Interviewer: The target is an acetamidase from Myxococcota, possibly a single domain of it: MFQATLRQHYALEEVDLLVLEETYVGDVGPGDELTVALPDGTEAAFTVHDLAWGSAMNAHNPPLTLIVKGLKGAHPVAGAIVATPL

The starting nanobody, numbered sequentially along its chain, is: QVQLQESGGGSVQPGGSLTLSCAASGYGYRPVATGWFRQAPGKENEGVAAIDGADGRTTYADSVKGRFTISRDNAKDTVYLRMNSLKPEDTAIYYCASLVIDLTTQTVKYYWGQGTQVTVSS

Predicted starting complex, target first:
């Protein structure tokens, strides 16, 4: 199970970046399917394509940043919950 | 297209201080995050400190908390690492790196500096 709070969202042409607060719990990796809460109360599903910093991360530093696919058109905001689907 | 240049490394005695600088140049630069990383001989690269490109929040490795401070001067496109109370185990090559959005291709890119040596010995 993975759960995190969204710090920042960047929408790019082929992928989106989700920068996560350092308070996340659980594990995440490429191929994982997650959801993010949207302001209208619904959720958007997406697939993790990669982790931005890879093995250079140390104890939540730099902040965990997901490179994701499938989020096209959704605009989650800071504070949204990103999680493994229930 | 982005270049990162570190400076400020050198030799100091234990307990000493150094400030590293990482100056960015180039076009199409929009950093998501900039960080300092270090590699000691025979060890893996480790993250030391990072600063968020949007809101400026900072994070640190536990081994440097309270001793190191990362900061940014957006007018100069420069990120600093102030290192106080240096210990022999802080000896390493220090690299700055930036995760950026390439505005031309709308893709994510990583840029690394060439590294600057910090040596702490009595």
């Amino acid at each position: 199970m993975f759960q995190a709070t969204l710090r920042q969202h960047y929408a790019l042409e082929e992928v989106d970046l989700l920068v996560l607060e350092e308070t996340y719990v659980g594990d995440v990796g490429p191929g994982d399917e997650l959801t993010v809460a949207l302001p209208d109360g619904t959720e958007a599903a997406f697939t993790v394509h990669d982790l931005a910093w890879g093995s250079a991360m140390n104890a939540h530093n730099p902040p965990l940043t997901l490179i994701v696919k499938g989020l096209k058109g959704a605009h989650p905001v800071a504070g949204a919950i990103v999680a493994t689907p229930l | 297209q982005v270049q990162l240049q570190e400076s400020g490394g050198g030799s100091v005695q234990p307990g000493g201080s150094l400030t590293l600088s990482c100056a960015a140049s180039g076009y199409g630069y929009r950093p998501v995050a900039t960080g300092w990383f270090r590699q000691a001989p025979g060890k893996e690269n480790e993250g030391v400190a990072a600063i968020d490109g949007a809101d400026g929040r900072t994070t640190y490795a536990d081994s440097v908390k309270g001793r190191f401070t990362i900061s940014r001067d957006n007018a100069k496109d420069t990120v600093y690492l102030r290192m106080n109370s240096l210990k022999p185990e802080d000896t390493a090559i220090y690299y700055c790196a930036s995760l950026v959005i390439d505005l031309t291709t709308q893709t994510v890119k990583y840029y690394w500096g060439q590294g600057t040596q910090v040596t702490v010995s009595s």

Designer: Every structure and outcome here is a computed prediction, and none is confirmed by experiment.

Interviewer: What happens when R57E in CDR2 is combined with L99F in CDR3?

Designer: The pair is predicted to be damaging, so the parent sequence stays. Binder Arg57 forms a salt bridge with target Glu21 and lies against the like-charged target Arg7, while binder Leu99 rests on target Ala52 and Trp53. The mutant cannot be placed reliably on the target. Glutamate may repel Glu21, or phenylalanine may be too bulky, but their effects cannot be separated.

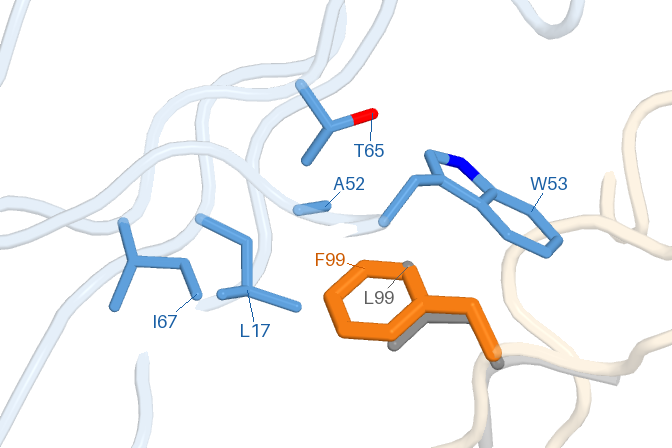
L99F is shown with target Leu17, Ala52, Trp53, Thr65 and Ile67, the old side chain in gray, the new in orange and target residues in blue. Dashes in these pictures mark polar contacts in a single prediction; the text counts only contacts that most of the models share.

Interviewer: What about I101F in CDR3?

Designer: It is computed to be unfavorable and is dropped. Binder Ile101 nestles against target Tyr10 and Leu12. A rigid ring may fit there less well than a branched chain, though the mutant gives no dependable bound structure to check.

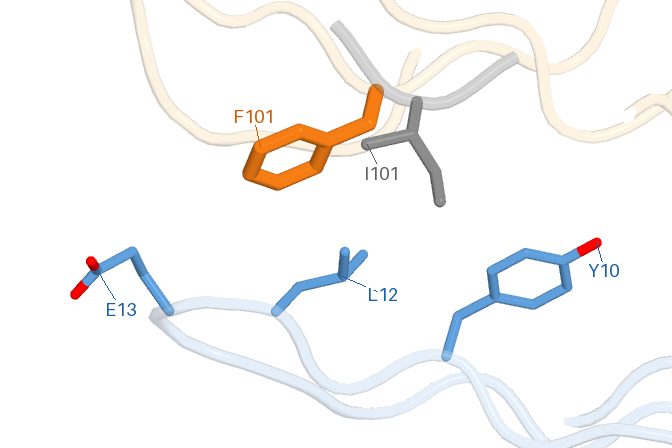
I101F is shown with target Tyr10, Leu12 and Glu13.

Interviewer: And Y110K, further along CDR3?

Designer: That is a large predicted gain, and this mutant becomes the parent sequence. Binder Tyr110 lies against target Ala52 and hydrogen-bonds to its backbone, whereas lysine leans on target Trp53. Its long, flexible chain and positive charge plausibly suit that aromatic ring.

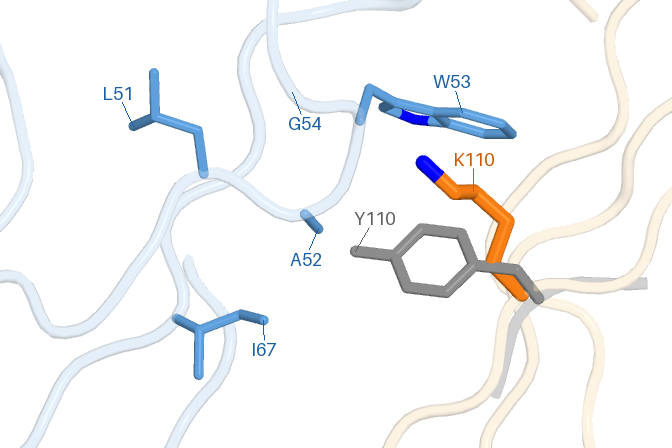
Y110K appears with target residues including Ala52, Trp53 and Gly54.

Interviewer: How do A54V and D55Q fare together in CDR2?

Designer: They are predicted to weaken binding, and neither is kept. Binder Ala54 grazes target Gln8 and Tyr10, and valine grazes only Tyr10. Binder Asp55 forms a salt bridge with target Arg7, which glutamine exchanges for a faint contact with Gln8. The lost charge pair may matter, but the valine could also be responsible.

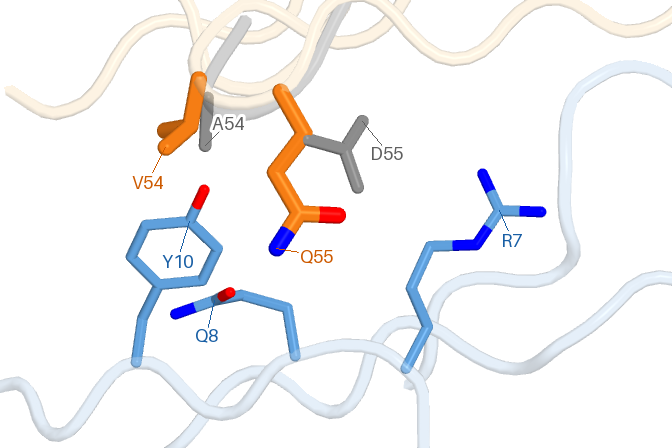
A54V and D55Q are drawn with target Arg7, Gln8 and Tyr10.

Interviewer: What does R57S do?

Designer: It is predicted to be severely damaging. Serine loses the salt bridge to target Glu21 and hardly reaches target Arg7, probably because it is short and uncharged. A new contact between binder Val32 and target Leu17 does not compensate, so arginine stays.

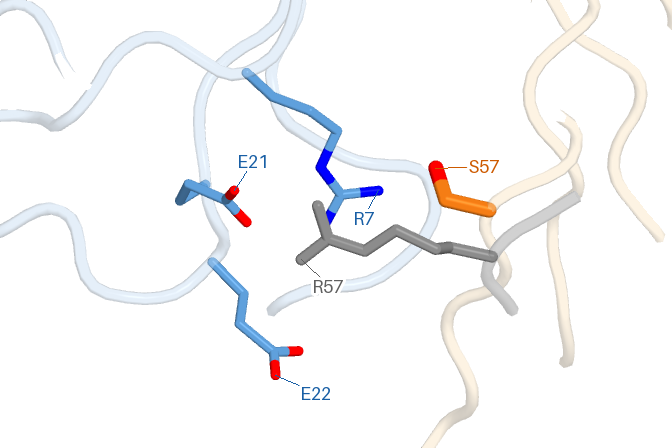
R57S is shown with target Arg7, Glu21 and Glu22.

Interviewer: And T107S in CDR3?

Designer: The substitution is predicted to be tolerated, with no real change, and is not adopted. Threonine and serine both just brush target Leu12, so threonine's extra methyl group seems to contribute little.

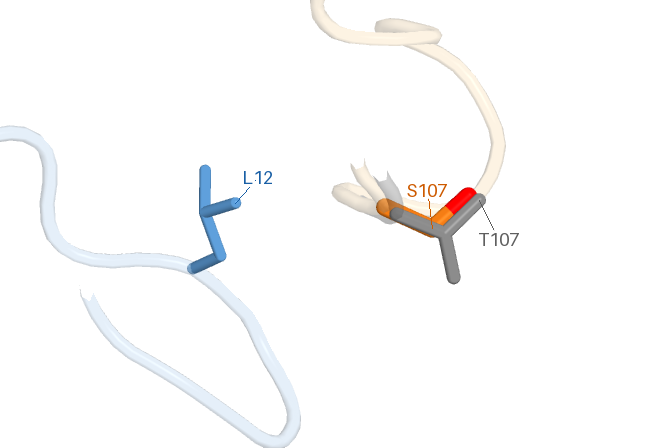
T107S appears beside target Leu12.

Interviewer: Back in CDR2, what about R57K?

Designer: It is computed to be neutral, and the parent sequence stands. Lysine still lies against target Arg7 despite their like charges, and forms salt bridges with target Glu21 and Glu22. Binder Phe37 and Leu99 also gain contacts with target Met57 and Thr65, respectively, without net benefit. A long, positive side chain appears to be what counts.

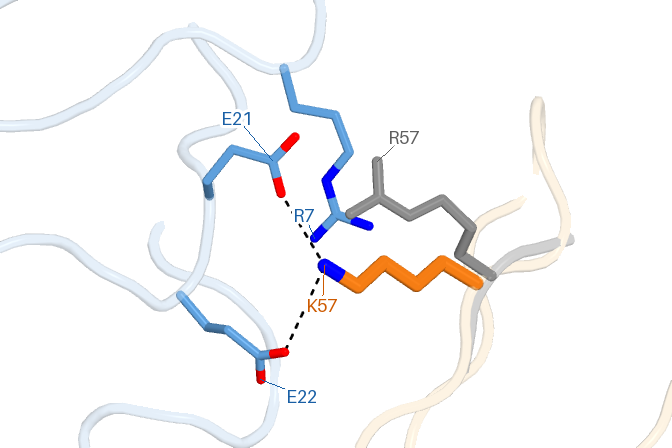
R57K is drawn with target Arg7, Glu21 and Glu22.

Interviewer: And R57I?

Designer: A large predicted loss follows, so it is discarded. Isoleucine only skims target Arg7 and cannot pair with target Glu21. As with serine, relieving the repulsion from Arg7 apparently does not repay the lost salt bridge and packing.

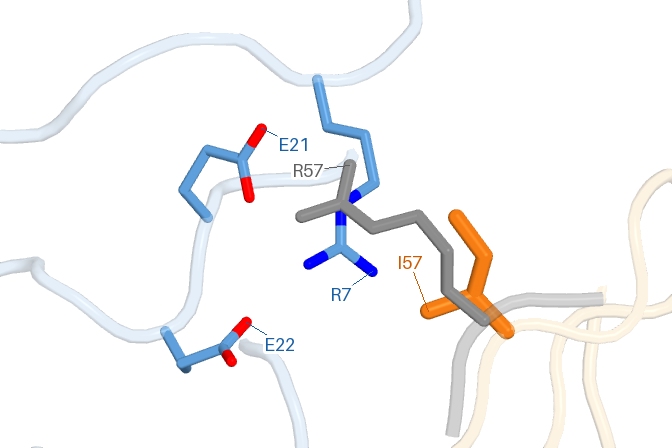
R57I appears with target Arg7, Glu21 and Glu22.

Interviewer: What comes of A50P, also in CDR2?

Designer: It is computed to be strongly unfavorable, and alanine stays. Binder Ala50 sits against target Pro62 and makes a backbone hydrogen bond with target Asn61. Proline lacks an amide hydrogen and constrains the backbone, either of which could disrupt that bond. This is an inference, since the mutant has no reliable placement.

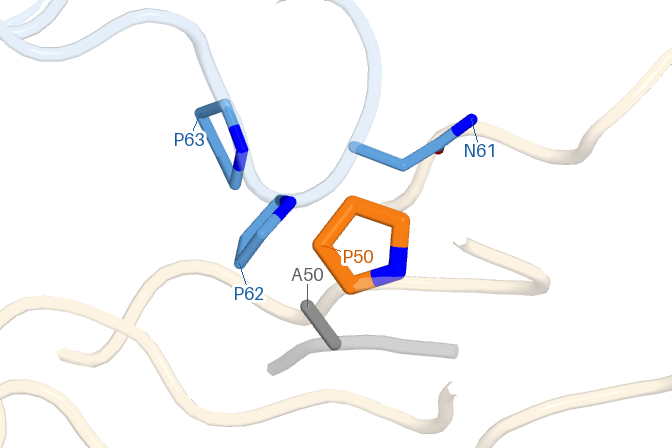
A50P is shown with target Asn61, Pro62 and Pro63.

Interviewer: How does S98W in CDR3 do?

Designer: It is predicted to be tolerated, without enough change to keep it. Serine and tryptophan both make only glancing contact with target Trp53, so the added bulk seems to find no useful surface.

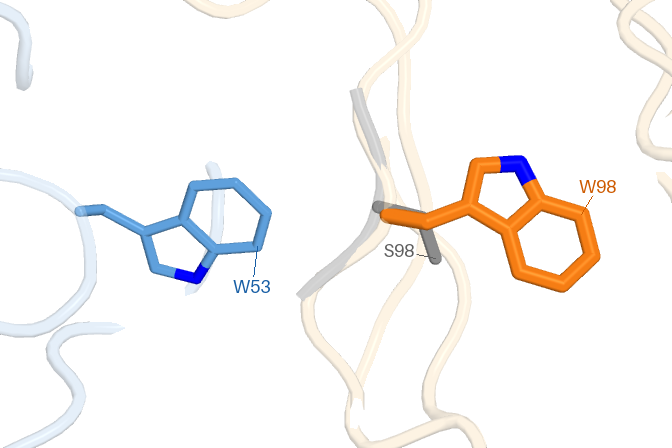
S98W is drawn beside target Trp53.

Interviewer: What about T107Y?

Designer: This one is a predicted loss and is set aside. Binder Thr107 lightly touches target Leu12, while tyrosine makes no consistent contact with the target. So small a difference in contacts does not really explain the result.

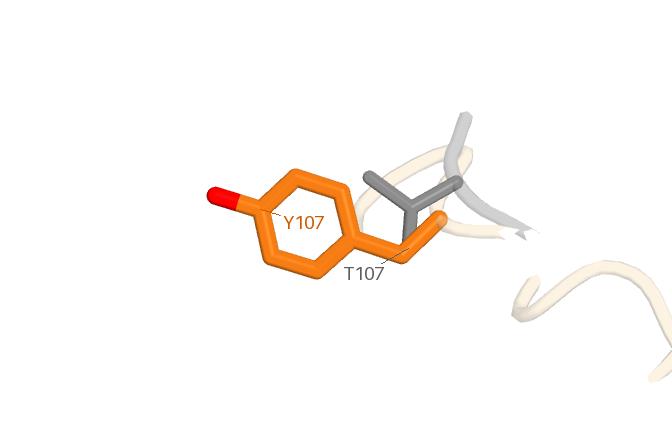
T107Y is shown with no target residue near enough to draw.

Interviewer: And L99D?

Designer: Binding is predicted to weaken sharply, so leucine remains. Binder Leu99 covers target Ala52 and Trp53, and the mutant yields no trustworthy bound arrangement. Burying a carboxylate against that nonpolar patch would probably cost it its water without supplying a charged partner.

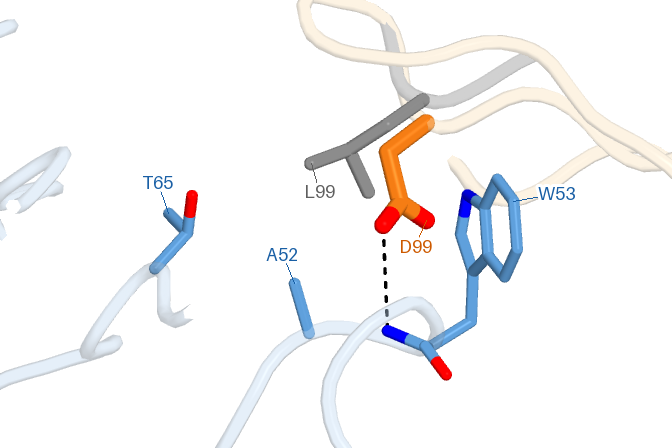
L99D appears with target Ala52, Trp53 and Thr65.

Interviewer: What happens with D55V in CDR2 plus V108Q in CDR3?

Designer: Together they are computed to make little difference, and neither is carried forward. Binder position 55 loses its salt bridge to target Arg7, while Gln108 reaches target Leu12 and Ile67 as well as Leu17, which valine already touches. A loss and a gain may cancel, or both may be minor.

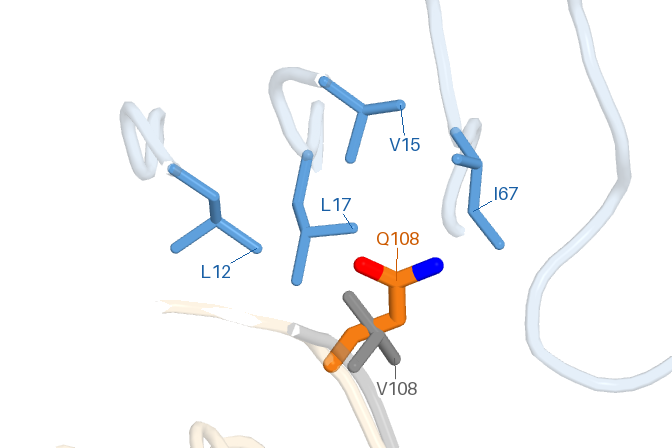
V108Q is shown with target Leu12, Val15, Leu17 and Ile67.

Interviewer: How about I101Y?

Designer: It is predicted to be highly damaging and is dropped. Tyrosine keeps the contact with target Leu12 but loses isoleucine's contact with target Tyr10. Alongside the phenylalanine mutant, this suggests that the site accommodates a compact aliphatic group better than an aromatic ring.

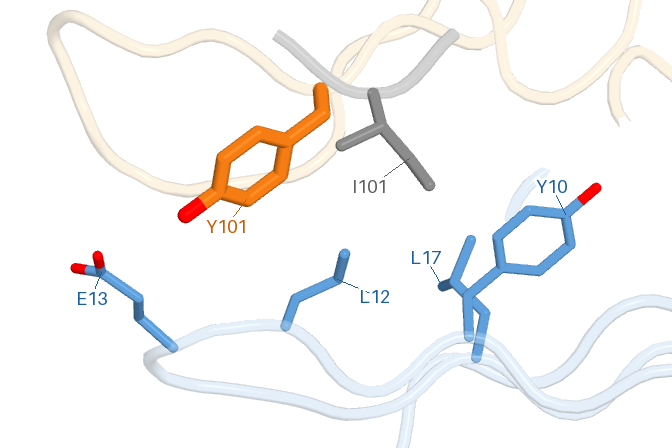
I101Y is drawn with target Tyr10, Leu12, Glu13 and Leu17.

Interviewer: What about A33F in CDR1 with V108P in CDR3?

Designer: The pair is predicted to be advantageous, and both join Y110K in the parent sequence. Binder Ala33 scarcely reaches target Trp53, whereas phenylalanine settles against target Val19 and Pro63. Binder Pro108 keeps valine's contact with target Leu17 and adds Leu12 and Val15. Broader nonpolar coverage is a likely reason, but neither substitution can be credited alone.

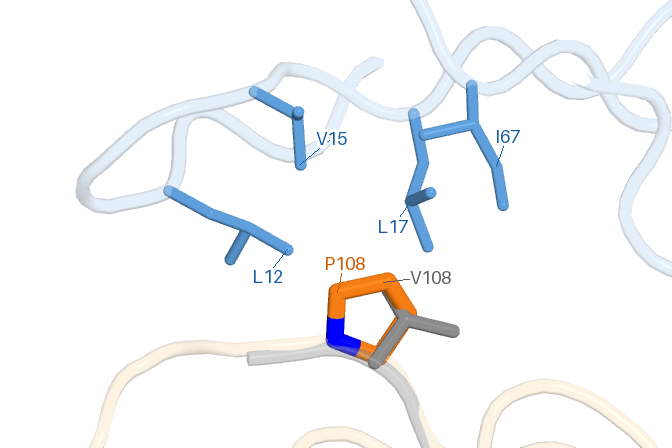
V108P appears with target Leu12, Val15, Leu17 and Ile67.

Interviewer: And A97G, at the start of CDR3?

Designer: There is no appreciable predicted change, so alanine stays. Removing the methyl group leaves only a slight contact with target Trp53, but binder Trp112 now meets that ring, which may compensate.

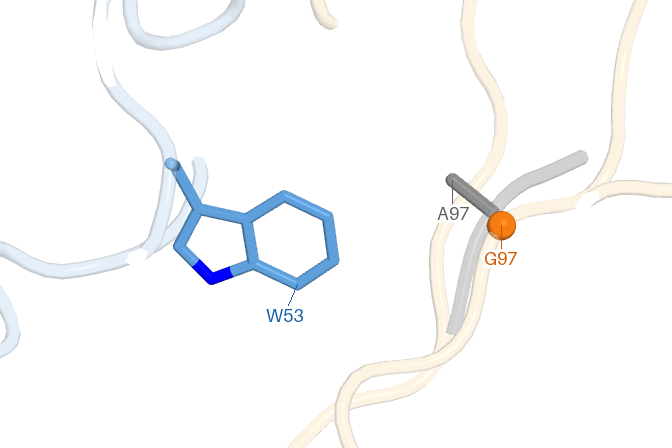
A97G is shown beside target Trp53.

Interviewer: What does T59N do in CDR2?

Designer: It is predicted to be tolerated, about level with the parent sequence, and is not kept. Asparagine still touches target Asn61 and adds target Pro63, but loses threonine's hydrogen bond to Asn61. Binder Pro108 also loses contact with target Leu12. These changes seem to balance.

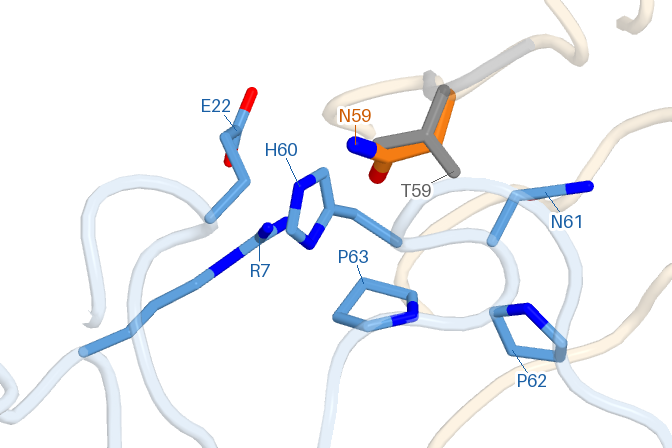
T59N is drawn with target residues including His60, Asn61, Pro62 and Pro63.

Interviewer: Which design comes out best overall?

Designer: The one carrying A33F, V108P and Y110K, a large predicted gain over the start, with moderate confidence in its modelled interface. Its sequence is: QVQLQESGGGSVQPGGSLTLSCAASGYGYRPVFTGWFRQAPGKENEGVAAIDGADGRTTYADSVKGRFTISRDNAKDTVYLRMNSLKPEDTAIYYCASLVIDLTTQTPKKYWGQGTQVTVSS

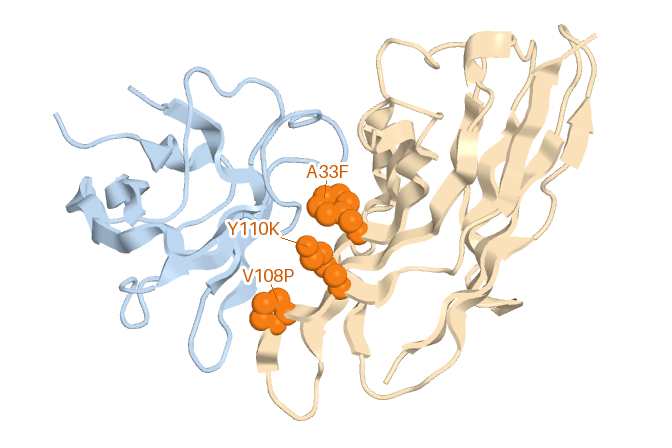
The final complex has the target in pale blue and the binder in pale orange, with the A33F, V108P and Y110K side chains as orange spheres.

Interviewer: What does this target want from a binder?

Designer: The predictions favor well-fitted cover for its nonpolar surfaces. Target Trp53 is surrounded by binder Phe37, Ala97, Leu99 and Lys110. That lysine is the one substitution favorable on its own, and in the final model it also hydrogen-bonds to the backbone of target Ala52. Target Tyr10 and Leu12 suit the branched binder Ile101. Binder Phe33 and Pro108 are favored as a pair, with the aromatic ring on target Val19 and Pro63 and the proline on target Leu12, Val15 and Leu17.

On the polar side, they favor arginine or lysine at binder position 57, within reach of target Glu21, and alanine at 50, whose backbone bond engages target Asn61. Binder positions 59, 97 and 98 look more permissive.

They disfavor serine or isoleucine at binder position 57, proline at 50, aspartate at 99, tyrosine at 107 and aromatic rings at 101.